# Designing a minibinder for the acetolactate synthase isozyme 3 small subunit

The target is the small, regulatory subunit of bacterial acetolactate synthase isozyme 3, or possibly one domain of it.

Target sequence: MVKVVDISEAAHIERELMLIKLRATGKDREEIKRTADIFRARIIDVTDTSYVIELTGNQSKLDAFIGAIDAGLILETVRSGVCGIGRGDRVLKL

The binder is an 86-residue helical protein.

Starting design: DSERRYYAKRFKAALKLVEENPDDDPDARDVFEGLVELVADLFENGEYDLAYDYAKRLYEVYERNGIGPDYADLLLRIIALARLLR

In silico complex, binder last:
């Protein structure tokens, strides 16, 4: 095995889908909507007491969204796992 | 009181993302723009203390990282006007 650092992978795009269910009652409903707007998230399900929010981005964005929400409001979180693809016009050849 | 805490938590979390990612990161660009919109809304609604503080912090990120150059003049105008109006 040759010791080679593959510097061609230094720049790439990572995306991950997160679905997060939040308790959304009273004042928290408007606060959650405002936070979703900043992070470009979508409210995809609404009940009298909850929202389900869809958010796509890199791990830093998903983690920042979670950090912007009071932890006590988080009912469920599901994450797809990260997909990555290289930047630019370089392609993998195999 | 409690509204200011909610704004601060939301702003802080979003700002950390923008500070820690390169200016060519599409997620960081989108969130920076969302924060500019928040600041503009605060200013339009007369929340001059918050608008001043947040615009100043966003401008510092622009100066440090180069993100959001198209908003630099707007942020400076909000800083100047909010300082006078608060």
């Amino acid at each position: 095995m040759v010791k080679v650092v593959d510097i061609s992978e230094a720049a790439h795009i990572e995306r991950e889908l997160m679905l997060i269910k939040l308790r959304a009652t009273g004042k928290d409903r408007e606060e959650i909507k405002r936070t979703a707007d900043i992070f470009r998230a979508r409210i995809i399900d609404v009940t009298d007491t909850s929202y389900v929010i869809e958010l796509t981005g890199n791990q830093s964005k998903l983690d920042a969204f979670i950090g912007a929400i009071d932890a006590g409001l988080i009912l469920e979180t599901v994450r797809s796992g990260v997909c990555g693809i290289g930047r630019g016009d370089r392609v993998l050849k195999l | 009181d409690s509204e200011r805490r909610y704004y601060a938590k939301r702003f802080k979390a979003a700002l950390k993302l923008v500070e820690e990612n390169p200016d060519d990161d599409p997620d960081a660009r989108d969130v920076f723009e969302g924060l500019v919109e928040l600041v503009a809304d605060l200013f339009e609604n007369g929340e001059y203390d918050l608008a001043y503080d947040y615009a100043k912090r966003l401008y510092e990120v622009y100066e440090r990282n180069g993100i959001g150059p198209d908003y630099a003049d707007l942020l400076l105008r909000i800083i100047a006007l909010a300082r006078l109006l608060r």

The site centres on two target helices, one carrying Glu31, Arg34, Thr35, Ile38 and Phe39, the other Ser60, Lys61, Ala64, Gly67 and Ala68. Strand residue Arg15 and loop residues Arg40, Asn58 and Asp70 border it. The binder meets this surface mainly with helices 1 and 2.

All structures and binding effects here are computed by a model rather than measured. Each variant is made from the best design so far and compared with it.

## p.Tyr6Lys

In binder helix 1, Tyr6 rests against target Glu31. With lysine there, predicted binding is essentially unchanged, and the starting design stays. Lys6 still touches Glu31 and forms a salt bridge with target Asp28, but binder Ser2 loses its hydrogen bond to target Lys27. Gain and loss may cancel.

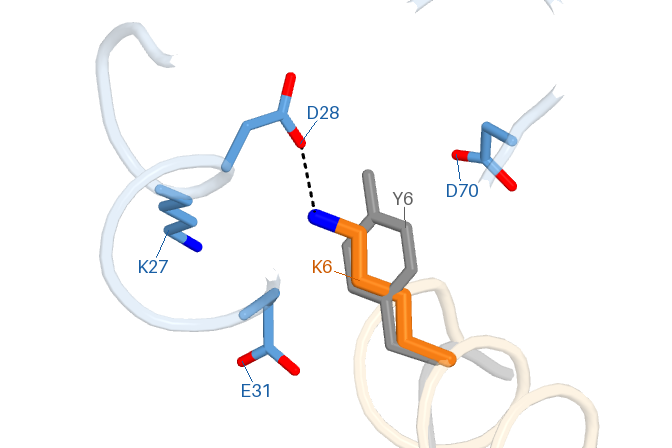
The p.Tyr6Lys substitution near target Lys27, Asp28 and Glu31, with the old side chain gray, the new one orange and target residues blue. The close-ups each come from a single predicted structure, whose polar contacts are dashed; the description keeps to bonds found in a majority of the models.

## p.Asp27His + p.Gly34Ala

In binder helix 2, Asp27 forms salt bridges with target Arg15 and Lys61, while Gly34 only grazes target Ile38 and Arg40. The modelled interface deteriorates sharply, and the variant is dropped. The model cannot place this binder reliably, so its contacts are unknown. Losing the negative charge is a plausible cause, although the added methyl group at position 34 could also interfere.

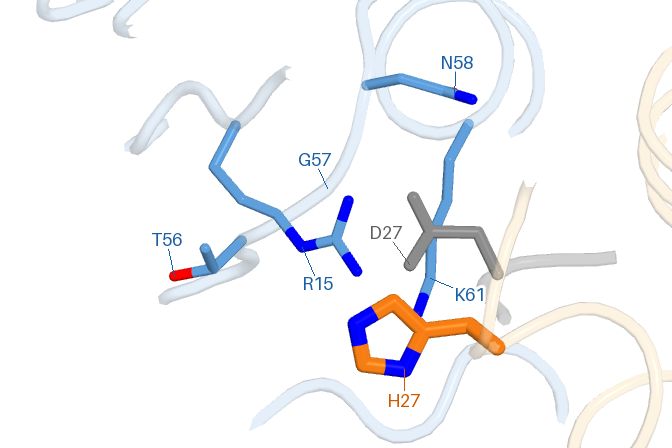
The p.Asp27His substitution beside target Arg15, Asn58 and Lys61.

## p.Leu35Ile

Binder Leu35, in helix 2, lies against target Ile38. Swapping it for its isomer leaves predicted binding about level, and leucine stays. Ile35 makes only marginal contact with Ile38, suggesting that a looser fit here is tolerable.

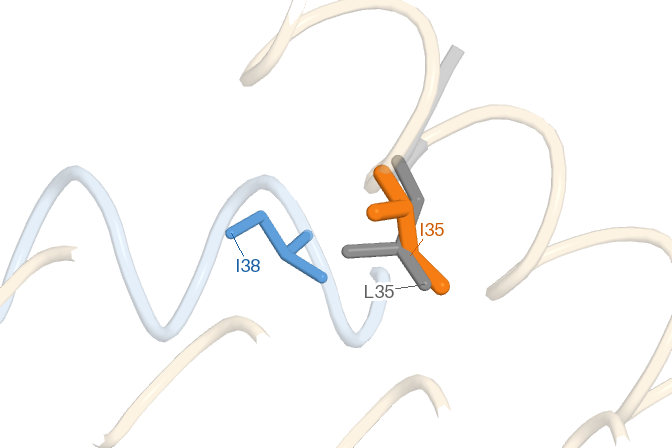
The p.Leu35Ile substitution opposite target Ile38.

## p.Arg10Ile

Arg10 in binder helix 1 contacts target Arg34, Thr35 and Ile38 and hydrogen-bonds to Thr35. With isoleucine, the modelled interface improves greatly, and this becomes the best design so far. Ile10 sits against Thr35 and Ile38, while binder Tyr6 gains contact with Arg34 and hydrogen bonds to the target backbone. The likely explanation is that a compact hydrophobic group suits this patch and removes repulsion between two nearby arginines.

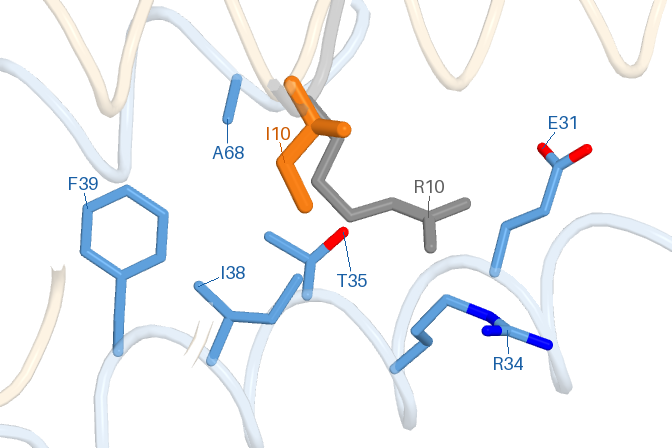
The p.Arg10Ile substitution among target Arg34, Thr35 and Ile38.

## p.Lys9His + p.Ala14Tyr

In binder helix 1, Lys9 now touches target Ala68 and Ile69 and pairs with Asp70, while Ala14 meets target Phe39. Predicted binding holds roughly steady, so neither substitution is kept. His9 trades the salt bridge for a hydrogen bond to the backbone of target Gly67, and Tyr14 finds no lasting partner. A new hydrogen bond from binder Glu20 to target Ser60 may help offset the losses.

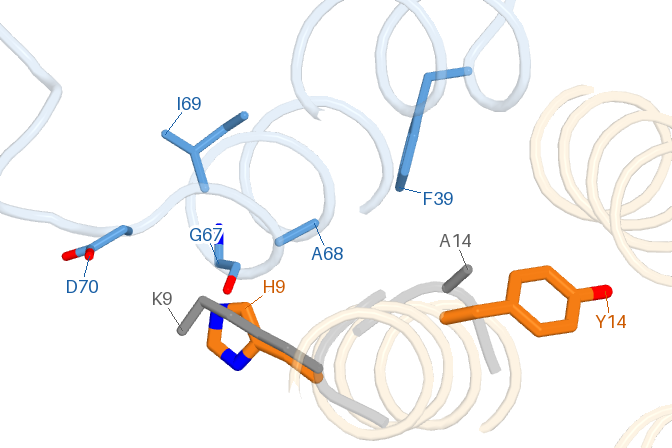
The p.Lys9His and p.Ala14Tyr substitutions with target Phe39, Gly67, Ala68 and Asp70.

## p.Asp27Glu + p.Glu33Gln

Binder Asp27 bridges target Arg15 and Lys61 and hydrogen-bonds to Asn58. Further along helix 2, Glu33 pairs with target Arg40. Predicted binding is greatly reduced, and the pair is discarded. Glu27 keeps the Arg15 salt bridge but loses the one to Lys61 and the bonds to Asn58, while neutral Gln33 scarcely reaches Arg40. Either disruption could account for the decline.

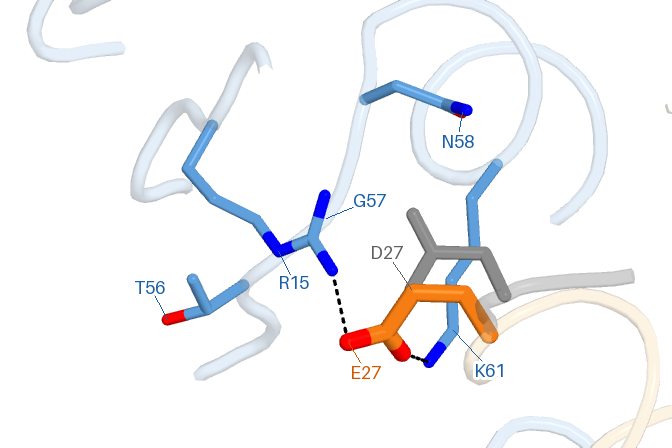
The p.Asp27Glu substitution beside target Arg15, Asn58 and Lys61.

## p.Lys9Arg + p.Leu17Phe

Binder Lys9 pairs with target Asp70, and Leu17, later in helix 1, lies against target Ser60 and Lys61. The modelled interface improves, and both substitutions join Ile10 in the best design so far. Arg9 gives up the salt bridge but hydrogen-bonds to the backbone of target Ala68, and Phe17 extends to target Ala64. Binder Glu20 and Asn21 gain hydrogen bonds to Ser60, and Asn21 also to Asn58. Broader coverage of this target helix probably helps, but neither substitution can be credited alone.

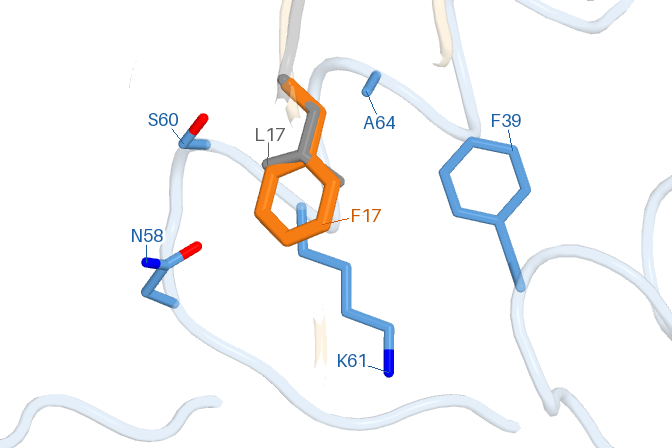
The p.Leu17Phe substitution against target Ser60, Lys61 and Ala64.

## p.Glu20Asp + p.Val31Tyr

Binder Glu20, in helix 1, hydrogen-bonds to target Ser60, and Val31, in helix 2, touches target Phe39. A large drop in predicted binding rules this variant out. The shorter Asp20 loses contact. Tyr31 reaches both Phe39 and target Lys61, but binder Asn21 loses its hydrogen bonds and Leu35 leaves target Ile38. The bulky ring may be displacing its neighbours.

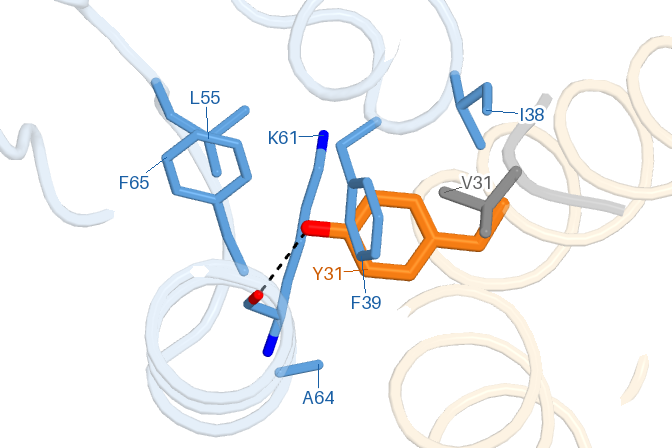
The p.Val31Tyr substitution among target Ile38, Phe39 and Lys61.

## p.Tyr6Lys + p.Leu50Asn

Binder Tyr6 now touches target Glu31 and Arg34 and hydrogen-bonds to Glu31 and Thr35. Leu50, in helix 3, has no regular target partner. Predicted binding hardly moves, and the variant is set aside. Lys6 retains only the Glu31 contact, and Asn50 stays off the interface. The tyrosine's hydrogen bonds therefore appear dispensable.

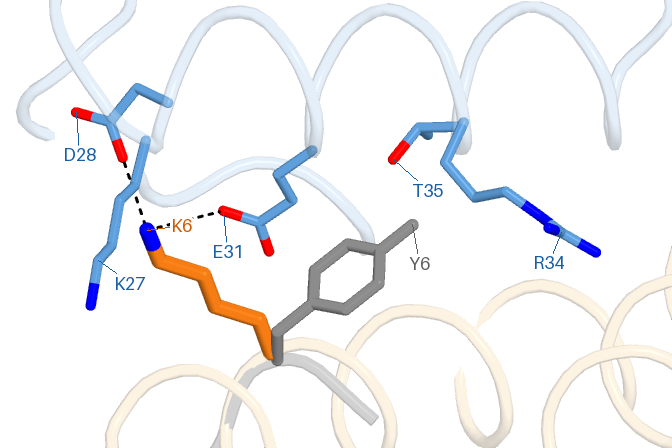
The p.Tyr6Lys substitution near target Glu31, Arg34 and Thr35.

## p.Val31Phe + p.Leu38Arg

In binder helix 2, Val31 meets target Phe39, and Leu38 covers target Arg34 and Ile38. The modelled interface deteriorates severely, and the variant is rejected. No dependable binding arrangement emerges. A ring at position 31 may again cause crowding, and Arg38 would bring positive charge toward Arg34, but these effects cannot be separated.

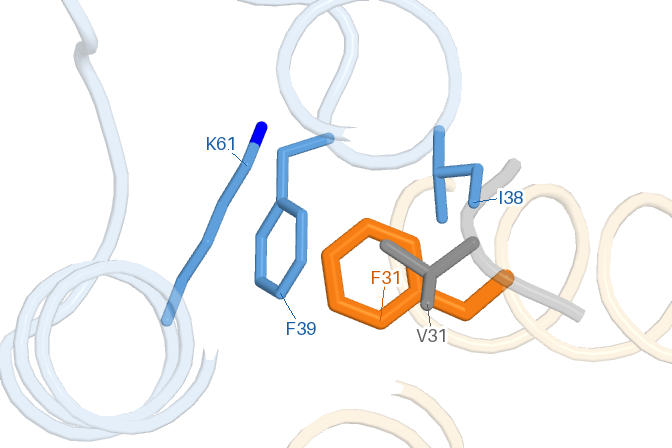
The p.Val31Phe substitution near target Ile38, Phe39 and Lys61.

## p.Asn21Leu

Binder Asn21, in the loop after helix 1, hydrogen-bonds to target Asn58 and Ser60. Leucine reduces predicted binding, so asparagine stays. Leu21 merely brushes Asn58, and binder Glu20 also loses its bond to Ser60. This polar edge seems to need hydrogen-bonding groups, which leucine's side chain lacks.

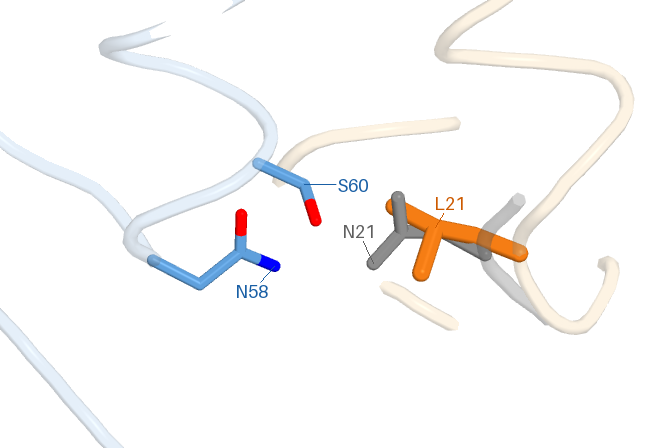
The p.Asn21Leu substitution beside target Asn58 and Ser60.

## p.Arg9Glu + p.Glu37Leu

Binder Arg9 bonds to the backbone of target Ala68 and touches Asp70, while Glu37 in helix 2 only skims target Arg40. Predicted binding falls, and neither substitution is retained. Glu9 makes faint contact with target Gly67 and Ala68, and Leu37 makes no consistent contact. Glutamate cannot donate the backbone hydrogen bond and may be repelled by Asp70, though losing the acid near Arg40 could also matter.

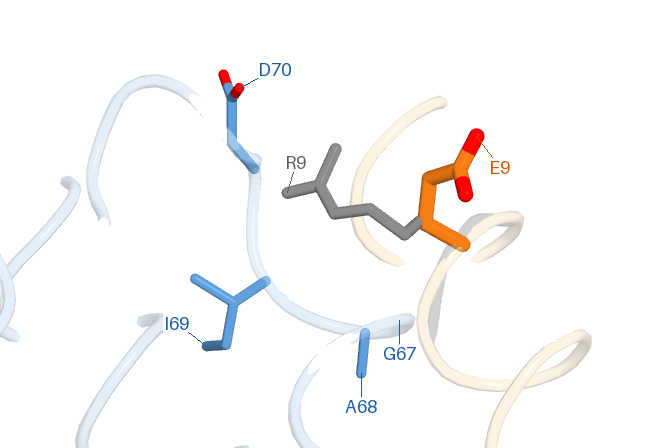
The p.Arg9Glu substitution near target Gly67, Ala68 and Asp70.

## p.Arg9Tyr + p.Asp27Glu

Binder Arg9 engages target Ala68 and Asp70, and Asp27 bridges target Arg15 and Lys61. Here the modelled interface deteriorates markedly, and the variant is abandoned. Tyr9 hardly meets Ala68, and binder Phe17 loses target Ala64. Glu27 keeps both salt bridges, so lost charge pairing is not the explanation. Both variants containing Glu27 fare much worse, hinting that side-chain length matters, although each carries a second substitution.

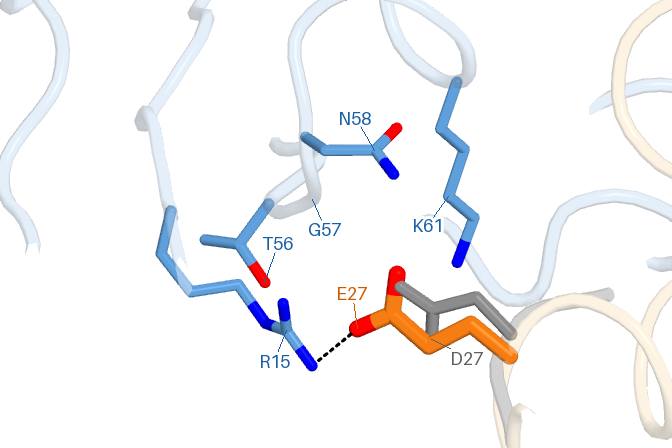
The p.Asp27Glu substitution with target Arg15, Asn58 and Lys61.

## p.Ala13Gly + p.Glu37Val

Ala13 in binder helix 1 fits against target Gly67 and Ala68, and Glu37 lies at the fringe of target Arg40. Predicted binding is reduced, so the pair is not kept. Gly13 only grazes target Ala64, and Val37 has no stable partner. Removing the methyl group probably loosens a close fit, and both new residues favor helices less than those they replace.

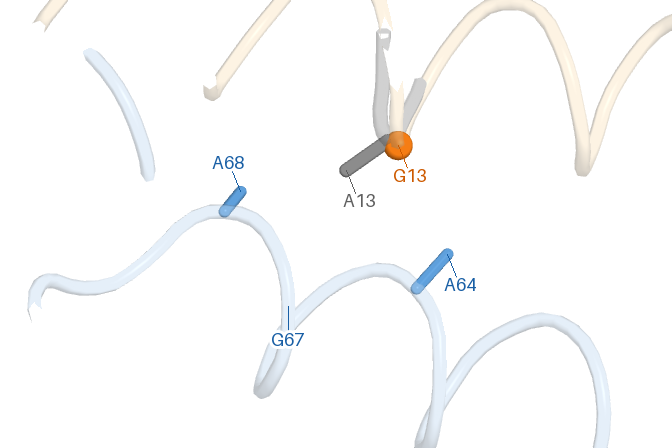
The p.Ala13Gly substitution opposite target Ala64, Gly67 and Ala68.

## p.Tyr6Asn + p.Ile10Trp

Binder Tyr6 spans target Glu31, Arg34 and Thr35, while Ile10 rests on Thr35 and Ile38. Predicted binding drops steeply, and the variant is discarded. Asn6 hydrogen-bonds to Glu31, and Trp10 spreads from Glu31 to target Ala68. However, binder Phe17 loses target Ala64 and Leu38 loses Arg34. Since position 6 tolerates lysine, the likelier cause is tryptophan wedging the surfaces apart, though it is not tested alone.

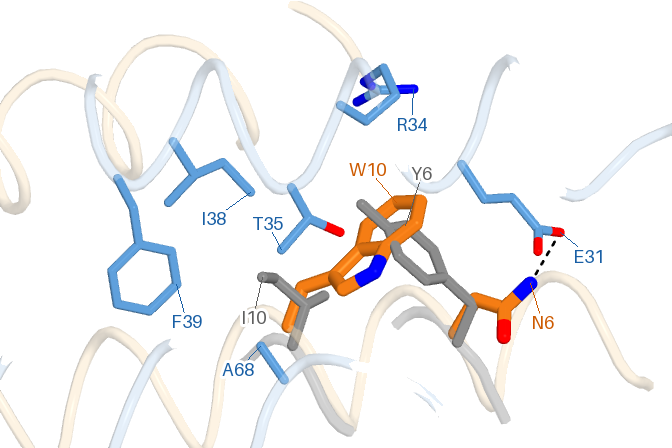
The p.Tyr6Asn and p.Ile10Trp substitutions among target Glu31, Arg34, Thr35, Ile38 and Ala68.

## p.Glu33Ser + p.Leu35Phe

In binder helix 2, Glu33 pairs with target Arg40 and Leu35 contacts target Ile38. The modelled interface deteriorates, and both original residues stay. Ser33 offers a hydrogen bond in place of the salt bridge. Phe35 still meets Ile38, but binder Ile10 loses target Thr35 and Ile38, and Ala14 loses target Phe39. Both the missing charge and crowding by the ring may contribute.

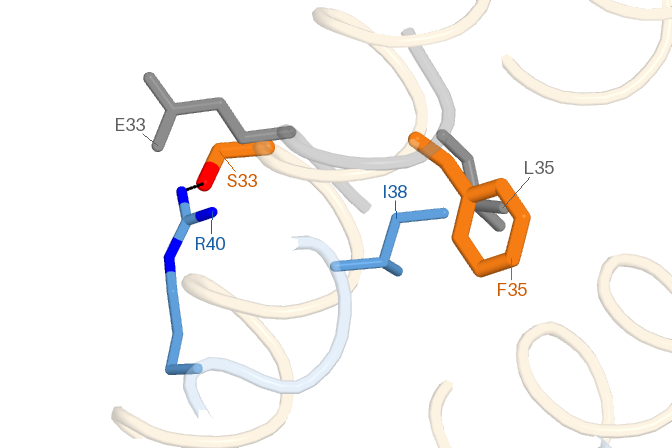
The p.Glu33Ser and p.Leu35Phe substitutions beside target Ile38 and Arg40.

## p.Val31Ile

Binder Val31 sits against target Phe39. Isoleucine makes no appreciable difference to predicted binding, and valine remains. Ile31 also reaches target Ile38 and Lys61, so there appears to be room for one more carbon, but little reward for it.

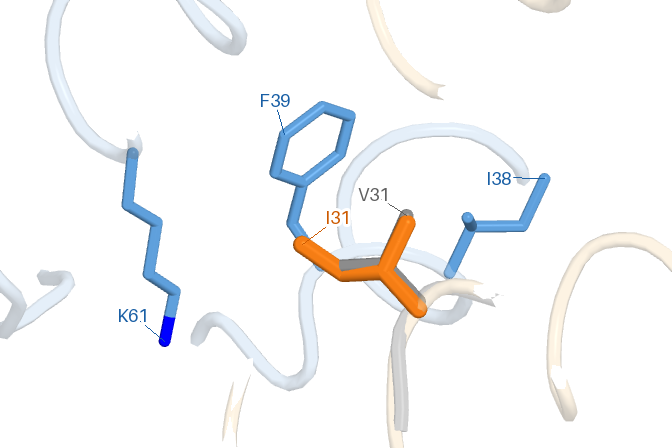
The p.Val31Ile substitution among target Ile38, Phe39 and Lys61.

## p.Asp41Leu

Binder Asp41, in helix 2, has no persistent contact with the target. With leucine, predicted binding is about the same, and the substitution is not adopted. Leu41 just brushes target Arg34, while binder Leu38 loses Arg34 and Ile10 loses target Ile38. The position is probably too peripheral for a hydrophobic group to help.

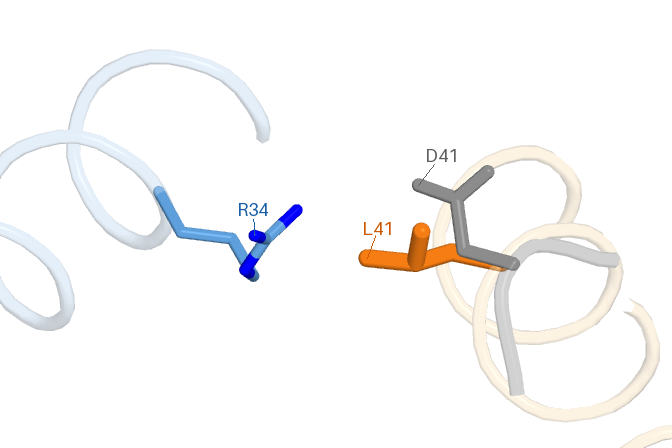
The p.Asp41Leu substitution near target Arg34.

## p.Phe17Trp + p.Glu33Asp

Binder Phe17 covers target Ser60, Lys61 and Ala64, and Glu33 pairs with target Arg40. This combination reduces predicted binding and is not carried forward. Trp17 keeps those contacts and hydrogen-bonds to Ser60, but binder Glu20 and Asn21 lose their own bonds to that serine. Asp33 scarcely reaches Arg40. The larger ring may disturb the polar network, while the shorter acid seems unable to sustain the salt bridge.

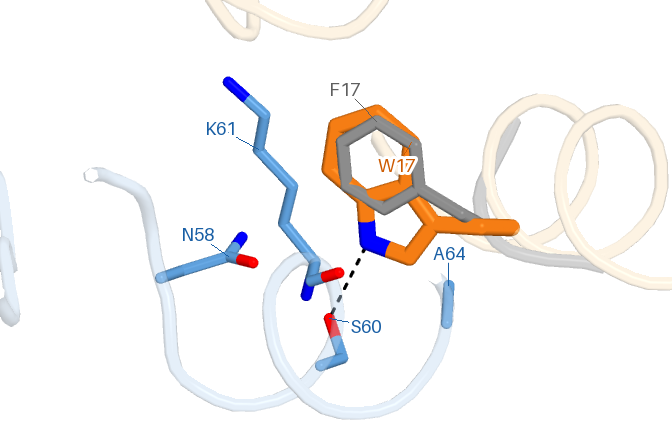
The p.Phe17Trp substitution beside target Asn58, Ser60, Lys61 and Ala64.

## The final design

The best design overall carries p.Lys9Arg + p.Arg10Ile + p.Leu17Phe. Its predicted binding is greatly improved over the start, and its interface is modelled with confidence.

Final design: DSERRYYARIFKAALKFVEENPDDDPDARDVFEGLVELVADLFENGEYDLAYDYAKRLYEVYERNGIGPDYADLLLRIIALARLLR

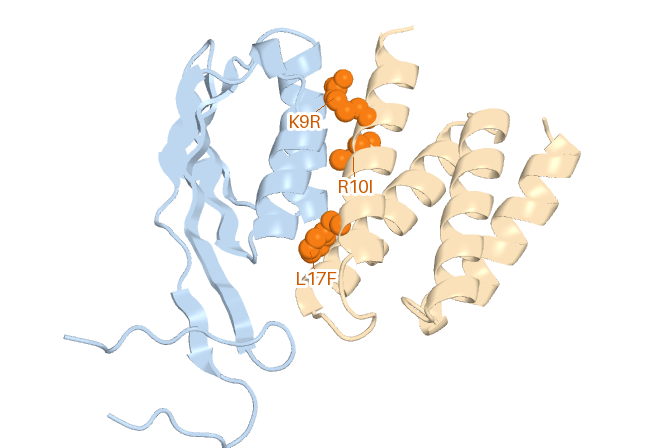
The final complex, with the target pale blue, the binder pale orange and side chains that differ from the start as orange spheres.

## What this target wants from a binder

The predictions favor moderately sized hydrophobic side chains over target Thr35, Ile38 and Phe39. The clearest case is isoleucine at binder position 10, in place of an arginine that faces target Arg34. Valine or isoleucine suits position 31, and leucine or isoleucine suits 35, with Leu38 alongside. Against the other target helix, the favored binder combination is Arg9, a small Ala13 and an aromatic Phe17.

Around this core, the predictions favor polar groups with the appropriate reach: binder Asp27 for target Arg15 and Lys61, Glu33 for Arg40, and Glu20 and Asn21 for the Asn58 and Ser60 edge. Binder positions 6 and 41 appear more forgiving.

They argue against positive charge near target Arg34, aromatic rings at binder positions 10, 31 and 35, a hydrophobic residue at 21, and changes to the charge or length of the acids at 27 and 33. Many of these cautions come from paired substitutions and remain inferences. Throughout, extra contacts by one side chain appear to count for little when they cost its neighbours theirs.